# Reading a nanobody interface: which side chains suit a DUF5751 domain?

The target is a DUF5751 domain-containing protein from the archaeon *Metallosphaera hakonensis*. The binder is a nanobody, a single antibody domain that usually grips its target through three loops, CDR1, CDR2 and CDR3. Both chains are numbered sequentially from their first residue.

Target sequence: MESLIVSANRIDRLILEQIKEELESTGISTITMTEIIHISLFAYNWSKNAFNASFIMEKLTNKLSNFPVSMIIVLFSPTMEYNGYYPECIKRDNIVLFSLGNIRKRYDGLNFIDEVRDRILDYTKKGDVCSNFP

Starting nanobody: EVQLVESGGGTVQPGGSLRLSCEVSGTGFEIEEMGWDRQAPGKQRELVATISSGGTTEYADSVKGRFAISRDKDKNTVYLEMNNLKPEDTAVYYCDVVYWDLRSRRFGRSWGQGTQVTVSS

Folding the sequences together gives this model.
């Protein structure tokens, strides 16, 4: 099983390193890439104080749709909104987009990196913990 | 600490031109994107133009072909050249900056105090 772990924009690299280590310890081969897209301010929703998750997911799909791996995990540093809600993650096909900003709304403590890792592991094991993006 | 100094606003006749400037200063951050918002009386704030650290520009449809955004990479200064100005361009214009805070390792966003642009005969 091969996975791509990606930061959409700049991110604390310790998060990427810990997720890579955890997935590889379970036998999943991982490739990491950073800062693969520029997230324009034009994707920002002023009334929600968050980036538009639909815009971000469309941009990611255009960039990553042909990448030859079974799963693509995308980390996005800012908050995102989707149809008036602030989901921690949304998914489309083999691409899952996690908002670190939205995770922080529920938990922003000393164990934040562990909380992010646990959410990603839940997705890799269960598959249906994220909101679907059609 | 991020500090923004805007300049270049004023009053012009329709068809006129103005150049806005915003100098971003301080330490402990790296600029990710710079841009300009505007807010006319009774209207919602809207993004006008942006330029990324890599030089990619984007514009609101209402200003394409008339406005040009640019930056001085060495000085963290962003410019907005506004040509063929129309009465509907009358607004307070705000410098809008997204930065990476090196200490907290998070994004920050700051706006200037605004500069008035008035297009009237």
């Amino acid at each position: 099983m091969e996975s791509l772990i990606v930061s959409a924009n700049r991110i604390d690299r310790l998060i990427l390193e810990q997720i890579k280590e955890e997935l590889e310890s379970t036998g999943i081969s991982t490739i990491t890439m950073t800062e693969i897209i520029h997230i324009s301010l034009f994707a920002y929703n002023w009334s929600k104080n968050a980036f538009n998750a639909s815009f971000i997911m469309e941009k990611l799909t255009n960039k990553l749709s042909n990448f030859p791996v079974s799963m693509i995990i995308v980390l996005f540093s800012p908050t995102m909104e989707y149809n008036g809600y602030y989901p921690e993650c949304i998914k489309r096909d083999n691409i899952v987009l996690f908002s670190l900003g939205n995770i922080r709304k529920r938990y922003d403590g000393l164990n934040f990196i562990d909380e992010v890792r646990d959410r990603i592991l839940d997705y890799t094991k269960k598959g249906d913990v994220c909101s679907n993006f059609p | 600490e991020v500090q923004l100094v805007e300049s270049g606003g004023g009053t012009v006749q329709p068809g006129g031109s103005l150049r806005l400037s915003c100098e971003v200063s301080g330490t402990g951050f790296e600029i990710e994107e710079m841009g300009w918002d505007r807010q006319a009386p009774g209207k919602q704030r809207e993004l006008v133009a942006t330029i990324s650290s890599g030089g990619t520009t984007e514009y609101a449809d209402s200003v394409k072909g008339r406005f040009a955004i640019s930056r001085d990479k060495d000085k963290n200064t962003v410019y907005l050249e506004m040509n063929n100005l129309k009465p509907e361009d009358t607004a307070v214009y705000y410098c809008d900056v997204v930065y990476w805070d090196l200490r907290s390792r998070r994004f920050g966003r700051s706006w200037g105090q605004g500069t008035q642009v008035t297009v009237s005969s």

The site combines charge and grease. Target residues Arg10, Asp12 and Arg104 carry charge, while Leu41, Phe42 and Trp46 form a greasy patch. His38, Ser40 and Tyr44 add polar groups near that patch, and Ser77 and Pro78 lie on a separate loop.

Every structure and every ranking below is computed by a structure prediction model; nothing has been measured. Each question changes the template, meaning the best design so far.

## Arg10, Asp12 and the surrounding surface

What happens when two acids are shortened and a large aromatic is trimmed? The mutations are E30D/E58D/W100Y. In the template, the binder's Glu30 forms a salt bridge with target Arg10, Glu58 hydrogen-bonds to Ser40 and packs against Phe42, and Trp100 covers Arg10 and Ile11.

The design ranks far lower, and the template stays. The model finds no reliable placement for the three new residues. Aspartate keeps the charge of glutamate but is shorter, so it may reach its partners less well; the smaller Tyr100 could also contribute, and the set cannot separate them.

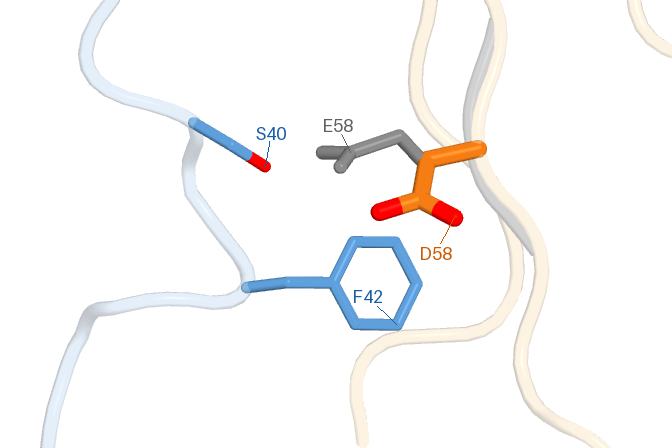
E58D near target residues Ser40 and Phe42, with the old side chain gray, the new one orange and the target blue, the variant being laid onto the earlier design's pose. Throughout, dashed lines are the polar contacts of just the one model drawn; the discussion ignores those that don't recur across predictions.

Can the binder carry a positive charge at position 30 and more aromatic surface in CDR3? The mutations are E30K/D96W/V98Y. Glu30 pairs with target Arg10, Asp96 makes only slight contact with Leu41 and Trp46, and Val98 packs on Leu41.

This combination is expected to hurt, so the template is unchanged. Again the predicted placement is unreliable. Lys30 would bring a positive charge towards Arg10, a likely source of repulsion, but the two aromatic mutations are not tested separately here.

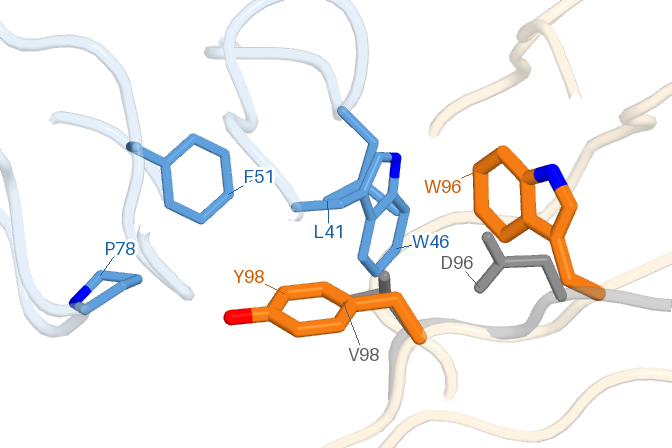
V98Y and D96W, with target residues Leu41, Trp46, Phe51 and Pro78.

What if Trp100 becomes a charged residue while Arg105 gives up its charge? The mutations are W100R/R105T. Trp100 lies over target Arg10 and Ile11; Arg105 packs on Asp12 and forms a salt bridge with it.

The model predicts much weaker binding, with no dependable pose, and the template stands. A plausible reason is charge: Arg100 would face the like-charged Arg10, while Thr105 cannot pair with Asp12. Which matters more is unresolved.

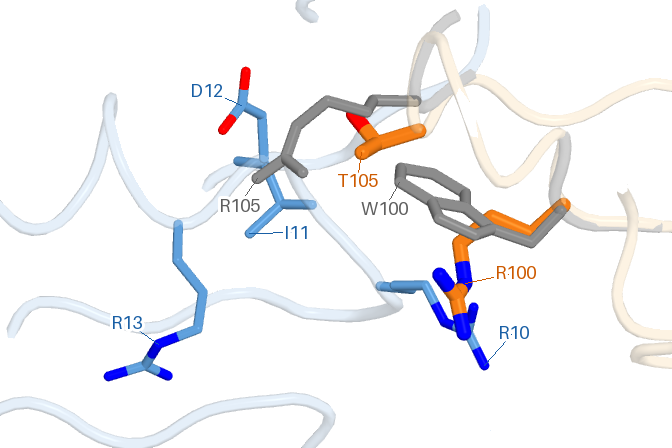
W100R and R105T near target residues Arg10, Ile11, Asp12 and Arg13, the variant being laid onto the earlier design's pose.

Does position 105 need arginine itself, or will another positive residue do? R105K comes with Y59R and L102V. Tyr59 only grazes target Phe42, Leu102 only grazes Arg10, and Arg105 both packs on and pairs with Asp12.

The design ranks about level with the template, which is retained. Lys105 still packs on Asp12, though the salt bridge is no longer modelled. Arg59 keeps the slight contact with Phe42, and Val102 has no steady contact. Lysine's retained positive charge may be enough here, although small effects could be cancelling out.

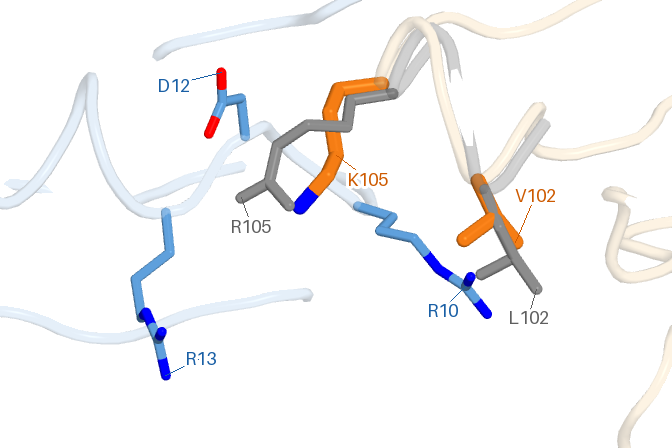
R105K and L102V beside target residues Arg10, Asp12 and Arg13.

## Arg104 and the Leu41–Phe42 patch

What does reversing the charge opposite target Arg104 do? R106E is joined by T50V and Y59F. Arg106 packs on Arg104 despite their like charges, and also forms a salt bridge with target Asp108. Thr50 packs on Leu41 and Phe42, while Tyr59 brushes Phe42.

The design ranks far higher and becomes the new template. Glu106 now packs on Arg104 and forms a salt bridge with it, in place of the pairing with Asp108. Val50 keeps both greasy contacts, and Phe59 still only brushes Phe42. Replacing like charges with opposite ones is the most visible change, though the three mutations share the credit.

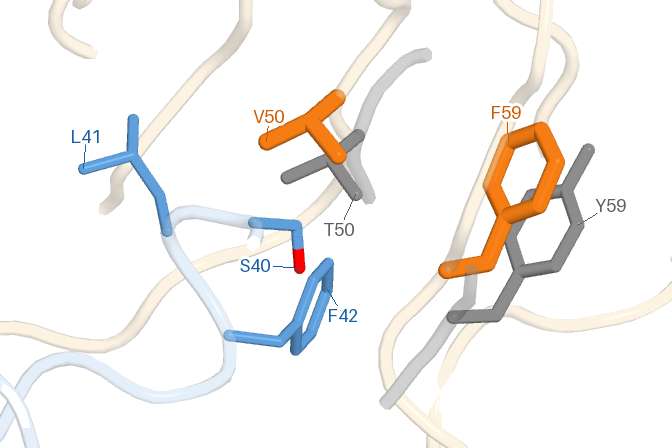
T50V and Y59F near target residues Ser40, Leu41 and Phe42.

Can CDR2 exchange its polar and greasy roles? The mutations are V50N/E58F. Val50 packs on target Leu41 and Phe42; Glu58 hydrogen-bonds to Ser40 and packs on Phe42.

The answer is a steep predicted loss, without a trustworthy pose, and the template keeps its place. Unlike valine or the earlier threonine, asparagine has no methyl group to offer the greasy patch, and Phe58 cannot hydrogen-bond to Ser40 through its side chain. Either change could be responsible.

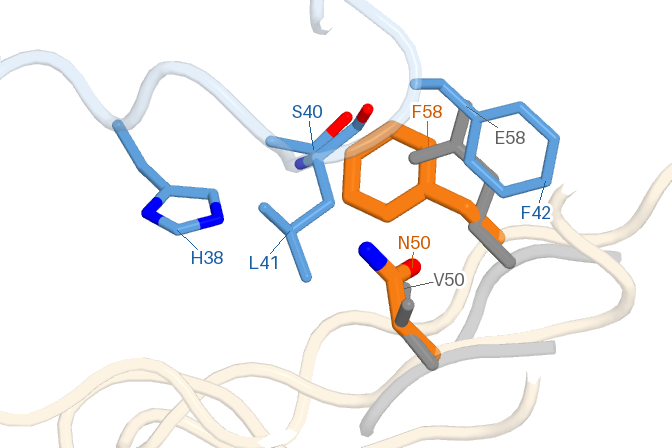
V50N and E58F, with target residues His38, Ser40, Leu41 and Phe42.

If the residues at positions 50 and 98 stay greasy but grow larger, can Arg109 shrink? The mutations are V50L/V98I/R109T. Val50 covers target Leu41 and Phe42, Val98 packs on Leu41, and Arg109 spans Leu41, Tyr44 and Trp46.

The design ranks far lower, so the template is kept. Here the contacts can be read: Leu50 keeps its neighbours, and Ile98 adds Phe51. Thr109, however, touches only Tyr44, with a hydrogen bond. Elsewhere, Asp96 gains packing on Trp46, Asp37 loses it, and Glu58 loses its hydrogen bond to Ser40. The short Thr109 probably covers too little surface, but the larger residues cannot be cleared of blame.

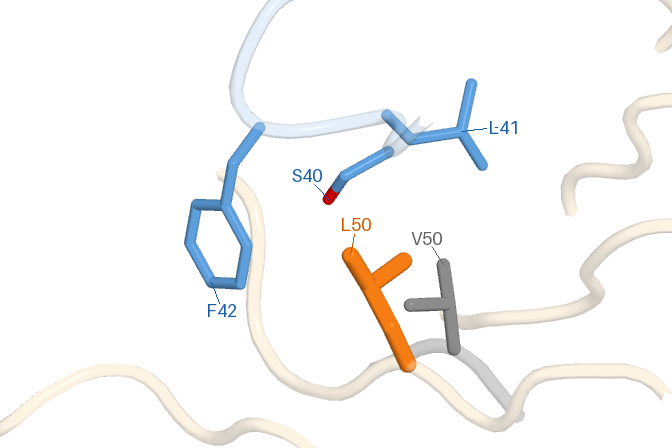
V50L against target residues Ser40, Leu41 and Phe42.

## His38, Leu41 and the centre of the site

Could an aromatic replace the acid at position 33 while an acid replaces the aromatic at 100? The mutations are E33Y/W100E. In this template, Glu33 hydrogen-bonds to target His38 and to the backbone of Leu41, and packs on Ser40. Trp100 packs on Arg10, Ile11 and Asp12.

The pair is expected to hurt badly, and the template does not change. No reliable pose emerges. Tyr33 lacks the acid group that serves His38 and Leu41, while Glu100 gives up a broad aromatic surface; their separate costs are unknown.

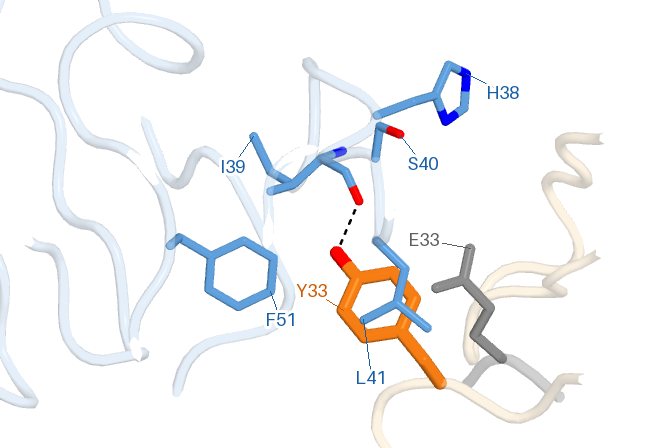
E33Y near target residues His38, Ile39, Ser40, Leu41 and Phe51.

How much does charge matter at positions 105 and 106? The mutations are F59I/R105Y/E106Q. Phe59 lightly touches target Phe42, Arg105 pairs with Asp12, and Glu106 pairs with Arg104.

The design is predicted to bind far more weakly, again without a dependable pose; the template remains. Tyr105 and Gln106 are both uncharged, so neither can form its predecessor's salt bridge. That is the likeliest reason, although F59I is not isolated.

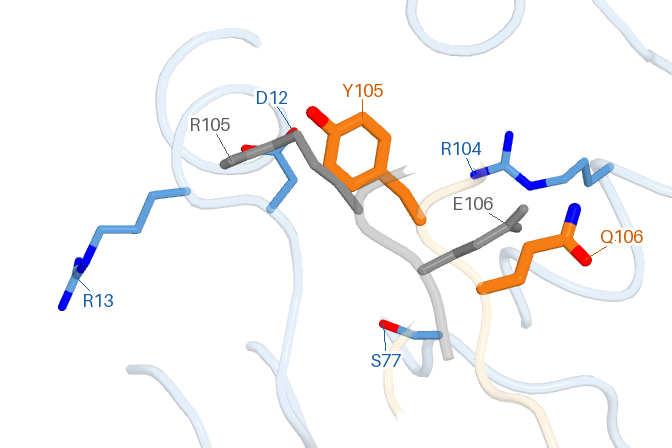
R105Y and E106Q, with target residues Asp12, Arg13, Ser77 and Arg104.

What if CDR2 gains one methyl group and Val98 becomes aromatic? The mutations are S52T/V98Y. Ser52 just touches target His38, and Val98 packs on Leu41.

This design ranks higher and becomes the template. Thr52 packs on His38, Tyr98 reaches both Leu41 and Phe51, and the unchanged Glu32 also gains packing on His38. The added side-chain size probably helps cover the target. V98Y also appeared in the lower-ranked set with E30K and D96W, so tyrosine's value seems to depend on what accompanies it.

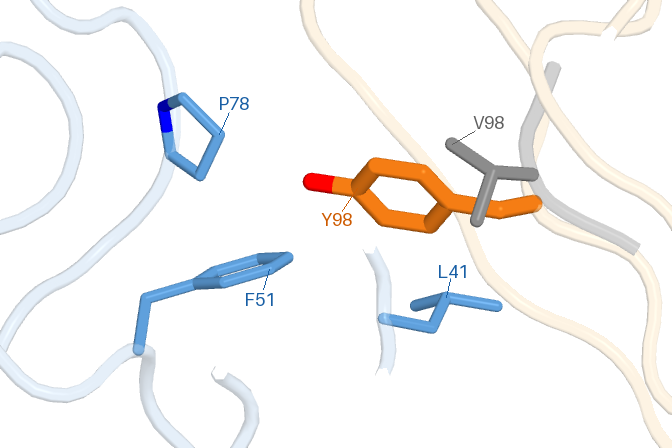
V98Y beside target residues Leu41, Phe51 and Pro78.

## The Ser77–Pro78 loop

Must position 107 be a large aromatic? The mutations are F59T/F107P. Phe59 barely meets target Phe42, while Phe107 packs on Asn9, Arg10, Ser77 and Pro78.

The pair is expected to help, and it forms the next template. Pro107 keeps Ser77 and Pro78 but gives up Asn9 and Arg10. Thr59 retains the faint touch on Phe42. Glu32 loses its packing on His38, and Tyr98 loses Phe51. With fewer contacts and a higher rank, the contact picture does not explain the gain.

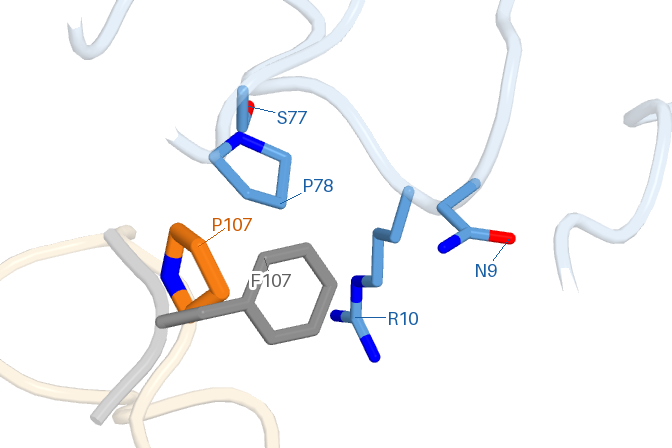
F107P near target residues Asn9, Arg10, Ser77 and Pro78.

Can lysine replace Tyr98, and isoleucine replace Pro107? The mutations are Y98K/P107I. Tyr98 now packs on target Leu41 and Pro78; Pro107 packs on Ser77 and Pro78.

The design falls far below the template, which is kept. Lys98 still packs on Leu41 and hydrogen-bonds to the backbone of Ile39, but leaves Pro78. Ile107 packs on Pro78, and its backbone hydrogen-bonds to Ser77. Meanwhile Glu32 loses its salt bridge with Arg10, and Glu106 no longer packs on Arg104. Lysine's charge and lack of an aromatic ring may suit this greasy spot poorly, but P107I is also in play.

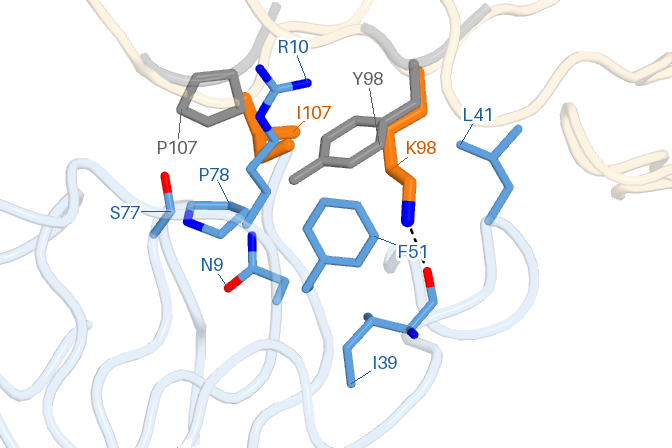
Y98K and P107I, with target residues including Ile39, Leu41, Ser77 and Pro78.

## Glu33 and its neighbours

Would a greasy residue at 33 suit nearby Leu41? E33L is paired with W100Q. Glu33 hydrogen-bonds to target His38 and the backbone of Leu41, and packs on Ser40 and Leu41. Trp100 covers Arg10, Ile11 and Asp12.

The pair ranks far lower and leaves no reliable pose, so the template holds. Leu33 could pack, but its side chain cannot hydrogen-bond. Gln100 is also smaller than tryptophan and not aromatic, so the loss has two possible sources.

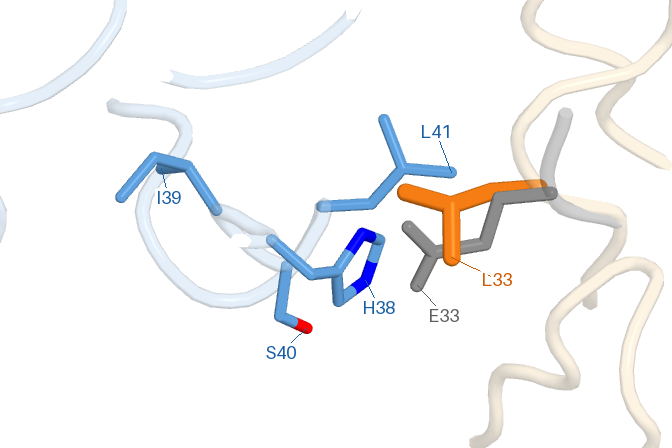
E33L near target residues His38, Ile39, Ser40 and Leu41, the variant being laid onto the earlier design's pose.

Is hydrogen bonding without a negative charge enough at 33? E33Q accompanies R105L. Glu33 has the same contacts as before, and Arg105 packs on and pairs with target Asp12.

Predicted binding is much weaker, and the template is not replaced. Gln33 hydrogen-bonds to the backbone of Ile39 and Leu41 and still packs on Ser40 and Leu41, but loses His38. Leu105 turns to Ile11, Leu14 and Ile15, with a hydrogen bond from its backbone to Arg104. Glu30 packs on Arg10, Tyr98 regains Phe51, and Trp100 exchanges Arg10 for Asn9. Glu32 loses its salt bridge with Arg10, and Arg45 its packing on Trp46. The uncharged Leu105 cannot pair with Asp12, a likely cost, but E33Q may add its own.

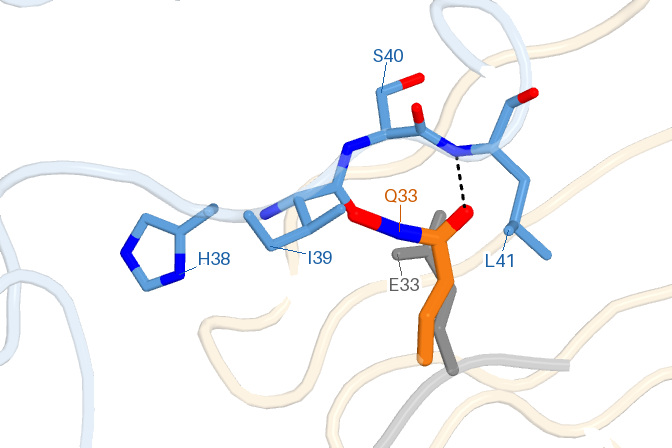
E33Q beside target residues His38, Ile39, Ser40 and Leu41.

What does leucine at 33 do when Trp100 is left alone? The mutations are E33L/T59Y. Glu33 keeps its hydrogen bonds to target His38 and the Leu41 backbone; Thr59 barely touches Phe42.

The design again ranks far lower, with no dependable pose, and the template stays. Tyrosine at 59 was already present in the starting nanobody, so suspicion falls more on losing Glu33's hydrogen bonds, though the pair does not prove it.

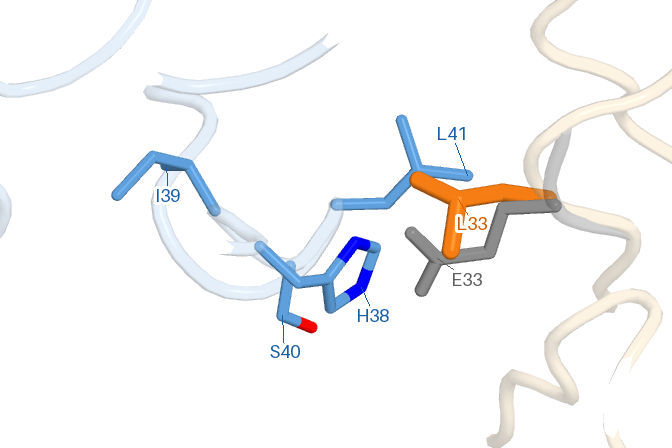
E33L with target residues His38, Ile39, Ser40 and Leu41, the variant being laid onto the earlier design's pose.

## The whole interface

The best design is therefore the one that introduced F59T/F107P. Relative to the starting nanobody it carries T50V/S52T/Y59T/V98Y/R106E/F107P, and it ranks far higher, with a confidently predicted interface.

Final nanobody: EVQLVESGGGTVQPGGSLRLSCEVSGTGFEIEEMGWDRQAPGKQRELVAVITSGGTTETADSVKGRFAISRDKDKNTVYLEMNNLKPEDTAVYYCDVYYWDLRSREPGRSWGQGTQVTVSS

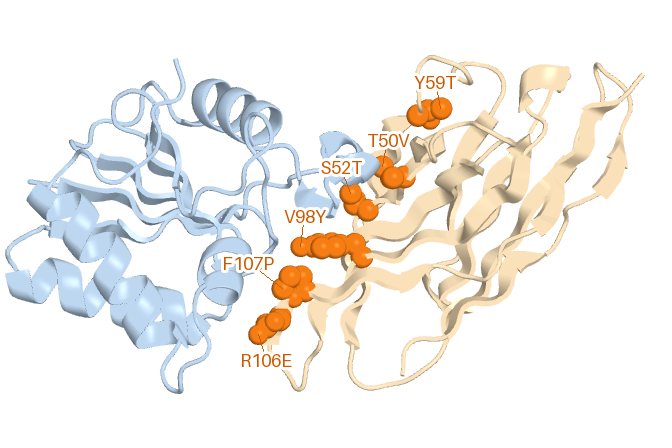
The whole final complex, with the target pale blue, the binder pale orange and the side chains that differ from the start shown as orange spheres.

## What this target wants from a binder

The predictions favor matching charge with opposite charge. Glutamates at 30 and 32 face target Arg10, Glu106 faces Arg104, and a positive residue at 105 faces Asp12. Arginine is the safe choice there; lysine ranks about level in its one test, while every set with an uncharged residue at 105 ranks far lower.

At 33, the predictions favor glutamate, which serves His38 and the Leu41 backbone; tyrosine, leucine and glutamine all appear in far weaker sets. Glu58 likewise looks worth keeping for Ser40 and Phe42. Trp100 is best left alone, since every set that replaces it falls far behind, though always with another mutation present.

Against Leu41 and Phe42, a compact residue with a methyl group, such as valine, suits position 50, and tyrosine suits 98 in the final setting. Arg109 appears useful for its reach across Leu41, Tyr44 and Trp46. Proline at 107 is favored beside Ser77 and Pro78, for reasons the contacts leave open. Position 59 touches little and tolerates several residues, so it offers more freedom.

The choices to avoid are positive charge near Arg10, uncharged replacements in the salt bridges, and trimming side chains that span several target residues. Most of these mutations were tested in company, so each is best treated as a guide to the next single-mutation test.